Target, a MazF family transcriptional regulator from Acidiferrobacter sp. SPIII_3: MGAPAVGAVVLIPFPFSDLSGTKKRPALVLADVGRGDWVCAQITSNPYGDPVAVTLTEGDCVGGSLARTSYIRPGKLFTAHETLFVRVAASVREAILARVRHAVMALVQTGRLPVS

Starting nanobody (VHH): QVQLQESGGGLVQAGGSLRLSCAASRSIDDLYSMNWYRQPPGMQRELVATIYREGSIKYADSVKGRFTISRDRARNTVYLQMNSLKPEDTGVYYCNAVEMGPGGLSSFSYWGQGTQVTVSS

Here is the predicted structure of the unmutated complex.
Amino acid sequence: MGAPAVGAVVLIPFPFSDLSGTKKRPALVLADVGRGDWVCAQITSNPYGDPVAVTLTEGDCVGGSLARTSYIRPGKLFTAHETLFVRVAASVREAILARVRHAVMALVQTGRLPVS
Amino acid sequence: QVQLQESGGGLVQAGGSLRLSCAASRSIDDLYSMNWYRQPPGMQRELVATIYREGSIKYADSVKGRFTISRDRARNTVYLQMNSLKPEDTGVYYCNAVEMGPGGLSSFSYWGQGTQVTVSS
Repeated sequence: MGAPAVGAVVLIPFPFSDLSGTKKRPALVLADVGRGDWVCAQITSNPYGDPVAVTLTEGDCVGGSLARTSYIRPGKLFTAHETLFVRVAASVREAILARVRHAVMALVQTGRLPVS
Repeated sequence: QVQLQESGGGLVQAGGSLRLSCAASRSIDDLYSMNWYRQPPGMQRELVATIYREGSIKYADSVKGRFTISRDRARNTVYLQMNSLKPEDTGVYYCNAVEMGPGGLSSFSYWGQGTQVTVSS
């Protein structure tokens, strides 16, 4: 298996509480934090009114695609070990990655959501 | 918490074989994956082999066909059989265990202290 790259859209297992098997969800890889761990942002199919969500459409990906319009959530960060990455589904274009980075940095720097 | 203890490292000539062991302090059936990493001199750790809870296995391209990961569930132990060793395989080999975090989005990693493997030409 190859190492993930920043900007990759990876599939991560997501267990259900209802006794079924594991479902997979996409996530955006943002930073290598060493020893196989990566900071990631959640990707969802519904933005739920998130004012900082970054829309991800078919044209925003290379090396693959997502089945539908999706939303990267800069406020939903988590750390995942690389062995949780089932596969790389696509990579985002630099413009998308720059928008997500900017949103993450603004949230951490100011400690609050932007006023719209 | 999972404690991991590696053993089986040593000095071996190129072309030789070694078998590494990693004993875990609790049931490996509860862990998402068990992994071997190696750190060559002056380089960063790299993933070498993975065995997942359900039994699937992945290898780094540089070791495919030469290394075999396996486990003994009754002994909570994971093995790395290393054949056809090359000087490039020299490094500290680390056992790593990964546990799924709540909700399946995060994970926790546990590491052993490492065992030295040296392959002379």

The site centers on target T79 to L84, where a strand runs into a helix. The binder's CDR3 pairs with the strand, framework Y37 hydrogen-bonds to target H81 and E82, and CDR1 and CDR2 meet target T83. Numbering is sequential along each chain and follows no antibody scheme. All structures and binding effects here are predicted by a model, not measured at the bench. Each variant is compared with its parent, the best design so far.

## Variant 1

Y59->R/S107->A replaces two binder residues that make backbone hydrogen bonds, Y59 with target M1 and S107 with target T79. S107 also bonds to the target's H81 backbone and rests against L84. Predicted affinity falls. No reliable pose emerges, and neither replacement can be singled out.

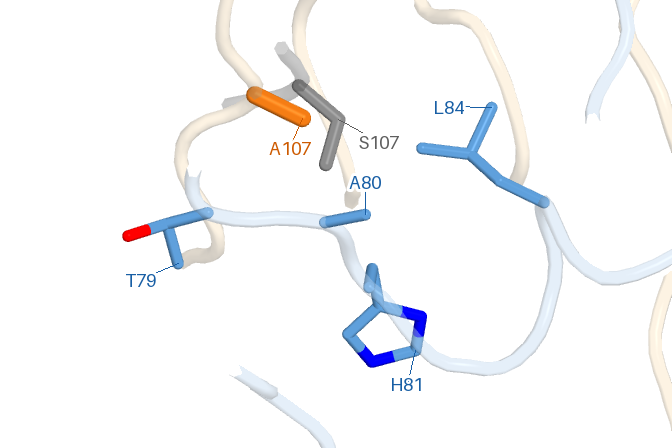
S107->A near target T79, H81 and L84, with the old side chain gray, the new one orange and target residues blue. These views use one predicted model apiece and draw its polar contacts as dashes; the text goes by what most predictions agree on, which may be fewer bonds.

## Variant 2

V98->F enlarges a CDR3 valine that sits against target H81. The variant comes out behind in the prediction. Its placement is uncertain, perhaps because the ring lacks room.

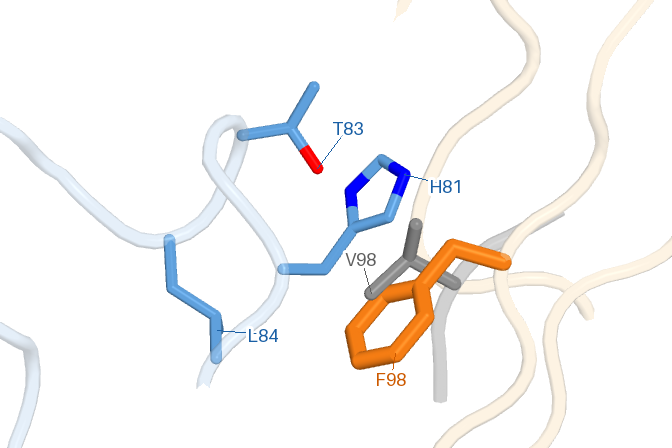
V98->F beside target H81, T83 and L84.

## Variant 3

M100->L/S106->G changes two lightly engaged CDR3 residues: M100 grazes target P13 and L84, and S106 grazes F78 and T79. Predicted affinity rises sharply, and this becomes the parent. L100 packs against target P15 and L84, G106 adds faint contact with A80 and L84, and binder L105 leaves target F14. Leucine may fit the nonpolar patch better while glycine lets the loop settle, though their effects are not separated.

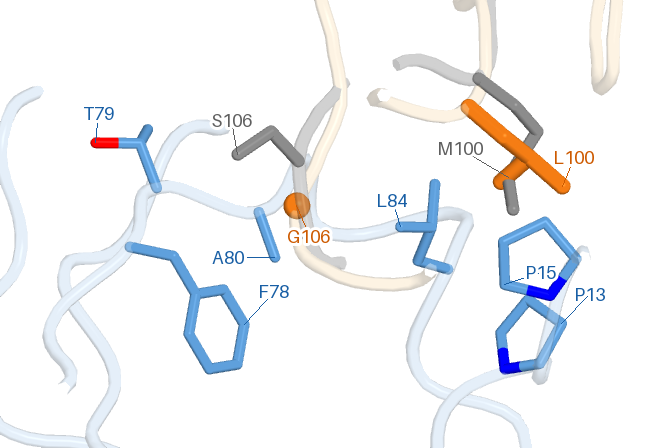
M100->L/S106->G with target P13, P15, F78, T79 and L84.

## Variant 4

N96->Q/S109->K lengthens two CDR3 side chains. N96 hydrogen-bonds to target H81, and S109 brushes target D37 and H81. The pair comes out far behind in the prediction, without a dependable pose. Glutamine may overshoot the bond, or lysine may be unwelcome near target R35.

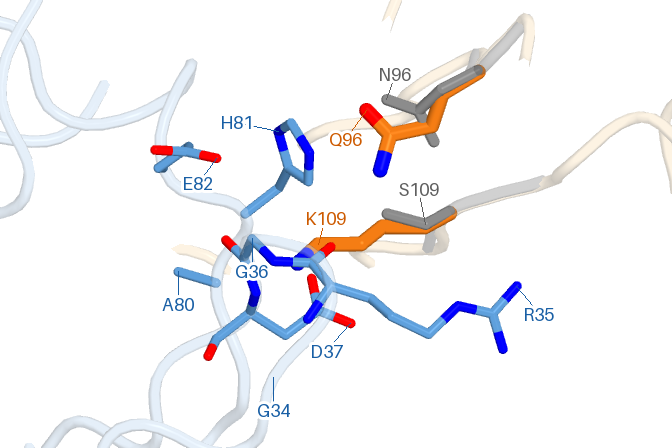
N96->Q/S109->K overlaid on the parent's pose, near target R35, D37 and H81.

## Variant 5

S33->Q extends the CDR1 serine that hydrogen-bonds to target T83. Predicted affinity falls steeply. The model cannot place the binder reliably, which suggests that the bond needs a short side chain.

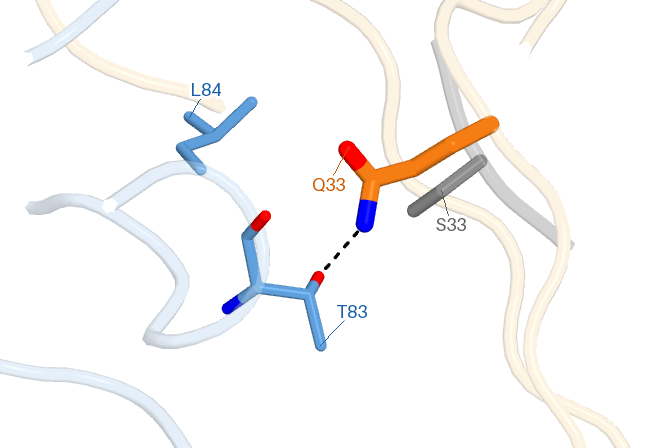
S33->Q next to target T83 and L84.

## Variant 6

V98->K/S107->V replaces the valine lying on target H81 and the serine bonded to the T79 and H81 backbones. A large fall in predicted affinity follows, and the pose is unresolved. Burying a charge and losing a hydroxyl are both plausible costs.

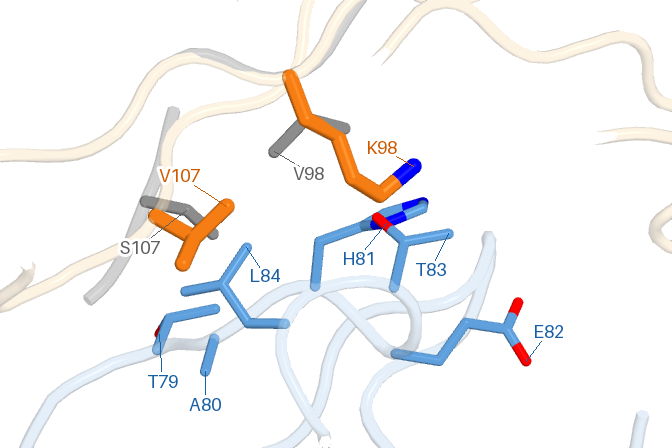
V98->K/S107->V overlaid on the parent's pose, with target T79, H81 and L84.

## Variant 7

Y52->H/Y59->H/L105->I spans CDR2 and CDR3. Y52 lies against target T83 and bonds to its backbone, Y59 now only grazes target M1, and L105 rests on target F78. The variant lands far behind in the prediction. I105 keeps F78, but H52 scarcely reaches T83 and H59 has no lasting contact. Losing the reach of Y52 is a likely, though unisolated, cause.

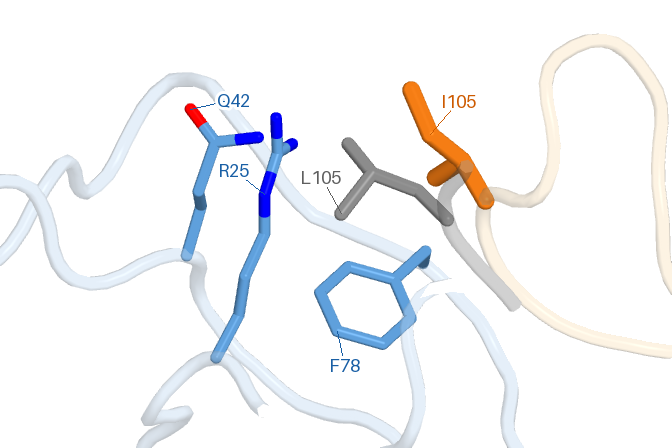
L105->I among target R25, Q42 and F78.

## Variant 8

D29->S removes a CDR1 charge that has no stable contact with the target. Predicted affinity is essentially unchanged, so the parent stays. Serine makes no stable contact either, consistent with a position outside the interface.

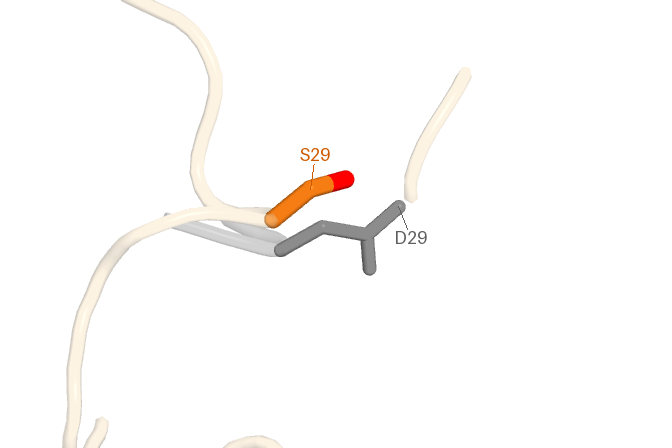
D29->S, with no target residue near enough to draw.

## Variant 9

Y32->N replaces a CDR1 ring lying against target P13 and L84. Predicted affinity falls. N32 only skims L84, and nearby packing shifts, with binder Y52 no longer resting on target T83. A small polar amide probably covers this nonpolar patch poorly.

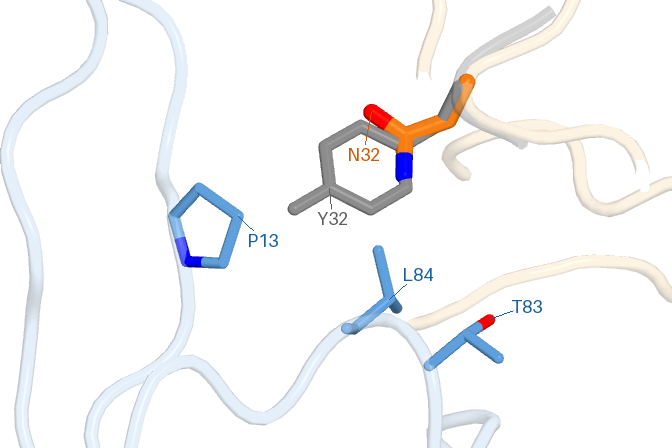
Y32->N facing target P13, T83 and L84.

## Variant 10

S33->G/L105->I/S107->F alters the binder's partners for target T83, F78 and the T79 and H81 backbones, respectively. In the prediction it comes out far behind, with no trustworthy pose. Two lost hydroxyls or a ring crowding the strand could be responsible.

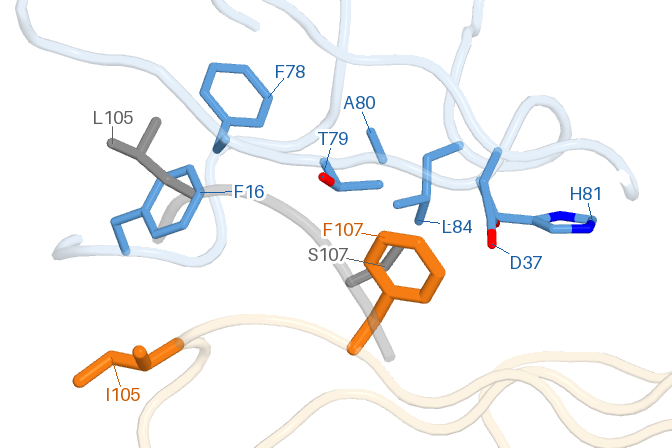
L105->I/S107->F with target F78, T79, H81 and L84.

## Variant 11

R53->D/L105->P/F108->Y combines a CDR2 charge reversal with two CDR3 replacements. R53 grazes target L19, L105 rests on target F78, and F108 has no persistent contact. Predicted affinity rises, and all three pass into the new parent. P105 nestles against target F14, Q42 and F78, while D53 and Y108 make no steady contact. Proline's wider packing and stiffer backbone offer the likeliest explanation, but it is not tested alone.

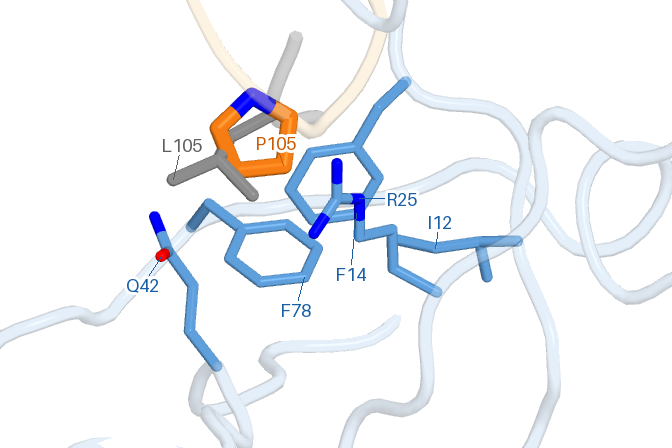
L105->P among target F14, Q42 and F78.

## Variant 12

G104->N/P105->Y replaces that proline, seated on target F14, Q42 and F78, and the adjacent glycine, which brushes target P15. Predicted affinity falls heavily. No clear pose forms, possibly because the CDR3 turn depends on glycine's freedom or proline's compact ring.

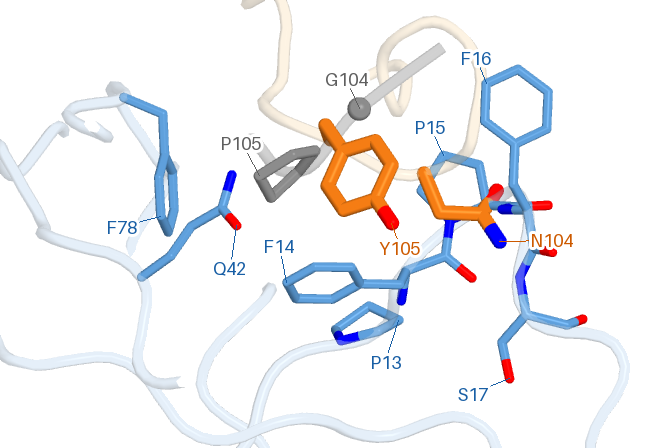
G104->N/P105->Y overlaid on the parent's pose, near target F14, P15, Q42 and F78.

## Variant 13

T50->H enlarges a CDR2 residue in light contact with target T83. It comes out behind in the prediction. Binder H50, Y32 and S33 now all press on T83, and S109 bonds to target D37, but Y52 loses its bond to the T83 backbone. That bond may be worth more than the added contacts.

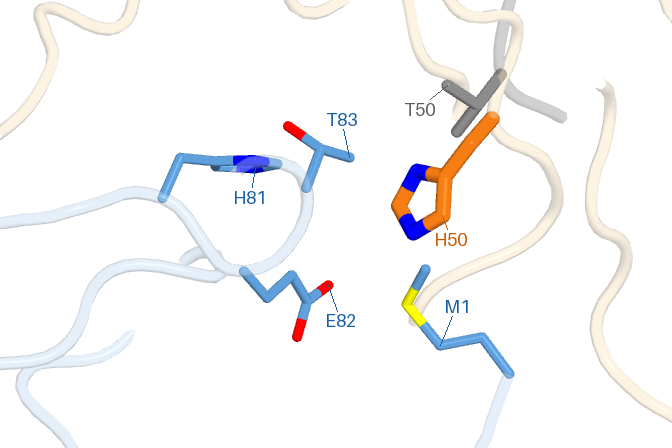
T50->H beside target M1, E82 and T83.

## Variant 14

K58->L/L100->T changes the CDR2 lysine resting on target M1 and the CDR3 leucine resting on target L84. Predicted affinity falls a long way, leaving the pose in doubt. Threonine may be too short and polar for the patch, although the lost lysine could also matter.

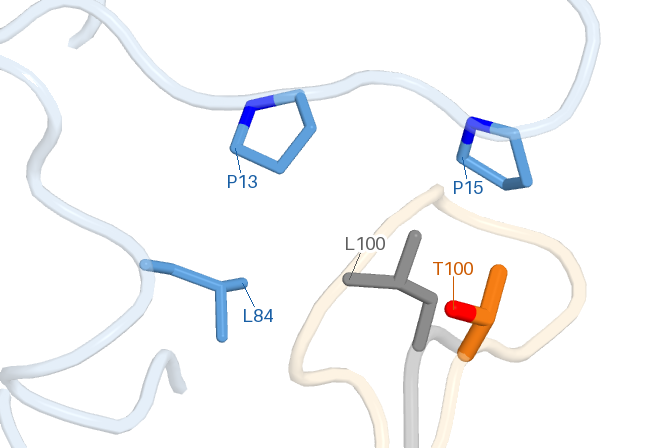
L100->T overlaid on the parent's pose, with target P13, P15 and L84.

## Variant 15

V98->W puts tryptophan where valine meets target H81. The variant ends far behind in the prediction and has no settled pose. Together with the phenylalanine result, this suggests a space too tight for aromatic rings.

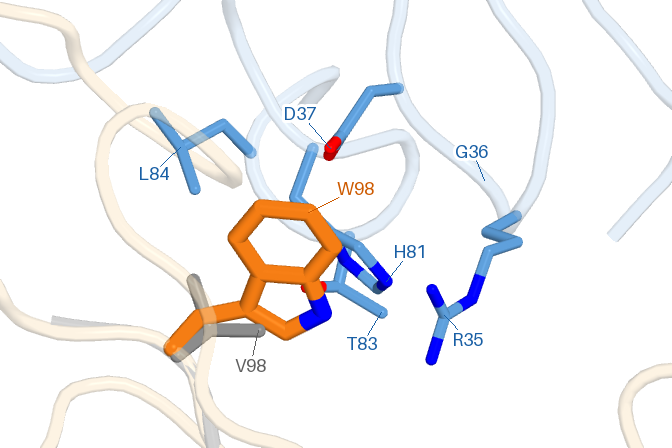
V98->W overlaid on the parent's pose, near target D37, H81 and L84.

## Variant 16

Y32->P exchanges the tyrosine covering target P13 and L84 for proline. Predicted affinity falls sharply. P32 keeps L84 but misses P13, and binder S107 loses its packing against L84, despite some contacts gained elsewhere. Like asparagine, proline seems too small to span the patch, and it may also distort CDR1.

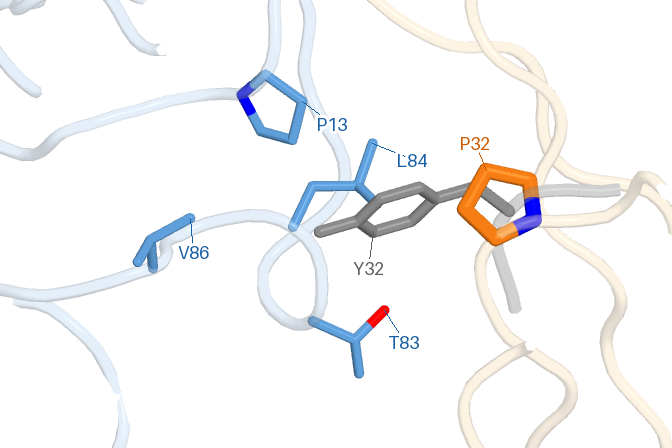
Y32->P facing target P13, L84 and V86.

## Variant 17

N96->R/G101->S/G104->F replaces the asparagine bonded to target H81 and two CDR3 glycines that skim target P15. The prediction puts it far behind, with no credible placement. Arginine, like glutamine earlier, may be too long at 96, though both come with other replacements.

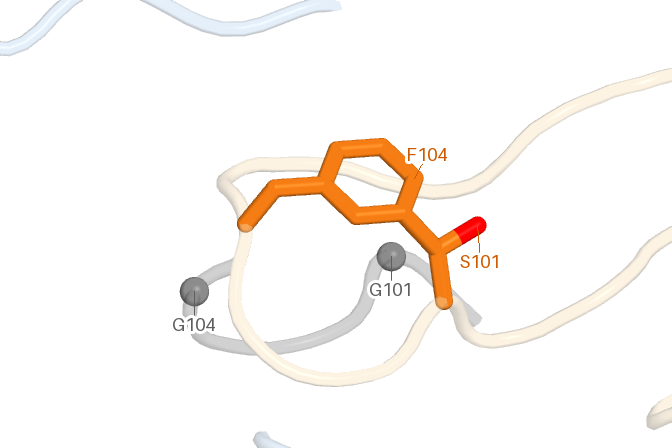
G101->S/G104->F overlaid on the parent's pose, with no target residue within drawing range.

## Variant 18

G101->V adds a branched side chain where CDR3 lightly touches target P15. It comes out ahead in the prediction and becomes the parent. V101 itself still only grazes P15, but binder L100 packs against that proline again and S109 bonds to target D37. Valine may act indirectly, by restricting the loop's shape.

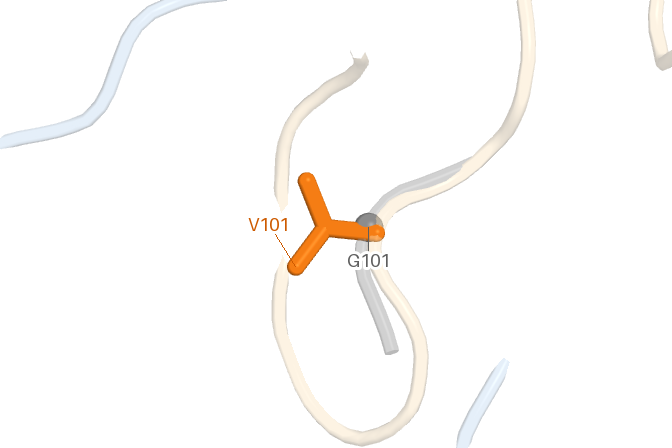
G101->V, with no target residue close enough to show.

## Variant 19

G106->M gives a long side chain to the CDR3 glycine that skims target F78, T79, A80 and L84. Predicted affinity falls steeply. New contacts appear, including binder P102 with target L19 and G103 with P15. However, binder S107 loses its backbone bond to T79, P105 loses Q42, and S109 loses its bond to D37. Methionine probably pries the loop off the strand.

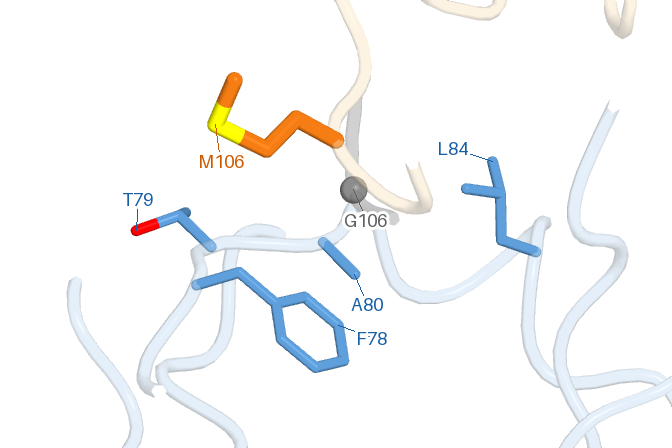
G106->M alongside target F78, T79, A80 and L84.

## The resulting design

The best design is variant 18, far ahead of the start in the prediction. It carries R53->D/M100->L/G101->V/L105->P/S106->G/F108->Y.

Final sequence: QVQLQESGGGLVQAGGSLRLSCAASRSIDDLYSMNWYRQPPGMQRELVATIYDEGSIKYADSVKGRFTISRDRARNTVYLQMNSLKPEDTGVYYCNAVELVPGGPGSYSYWGQGTQVTVSS

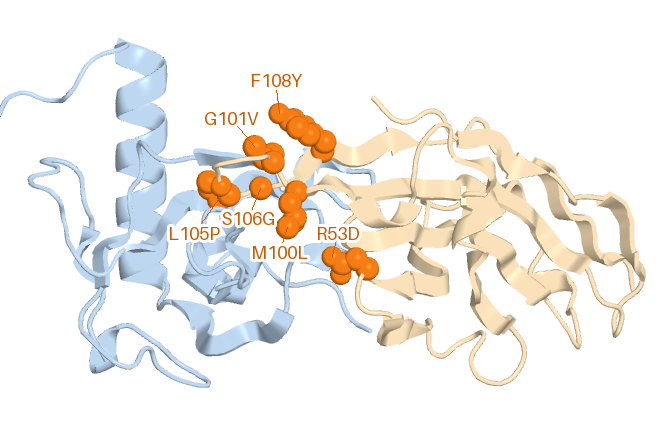
The final complex, with the target pale blue, the binder pale orange and side chains that differ from the start as orange spheres.

The predictions favor a binder that keeps a close polar fit around target T79 to T83. That means short hydrogen-bonding side chains at binder S33, N96 and S107, a compact V98 against target H81, and Y52 reaching the target's T83 backbone. Framework Y37 and W111 also contact the target, but no variant tests them.

Around this core, the predictions favor nonpolar cover and a well-shaped CDR3. Binder Y32 and L100 cover the target's P13, P15 and L84 patch, P105 sits against target F14, Q42 and F78, G106 leaves room beside the strand, and V101 may steady the loop. Of the retained replacements, only G101->V is tested alone.

They disfavor aromatic rings at binder position 98, longer side chains at 33, 50 and 106, and small substitutes for Y32. Extra contacts do not appear to compensate for a lost hydrogen bond to the target's backbone at T79 or T83.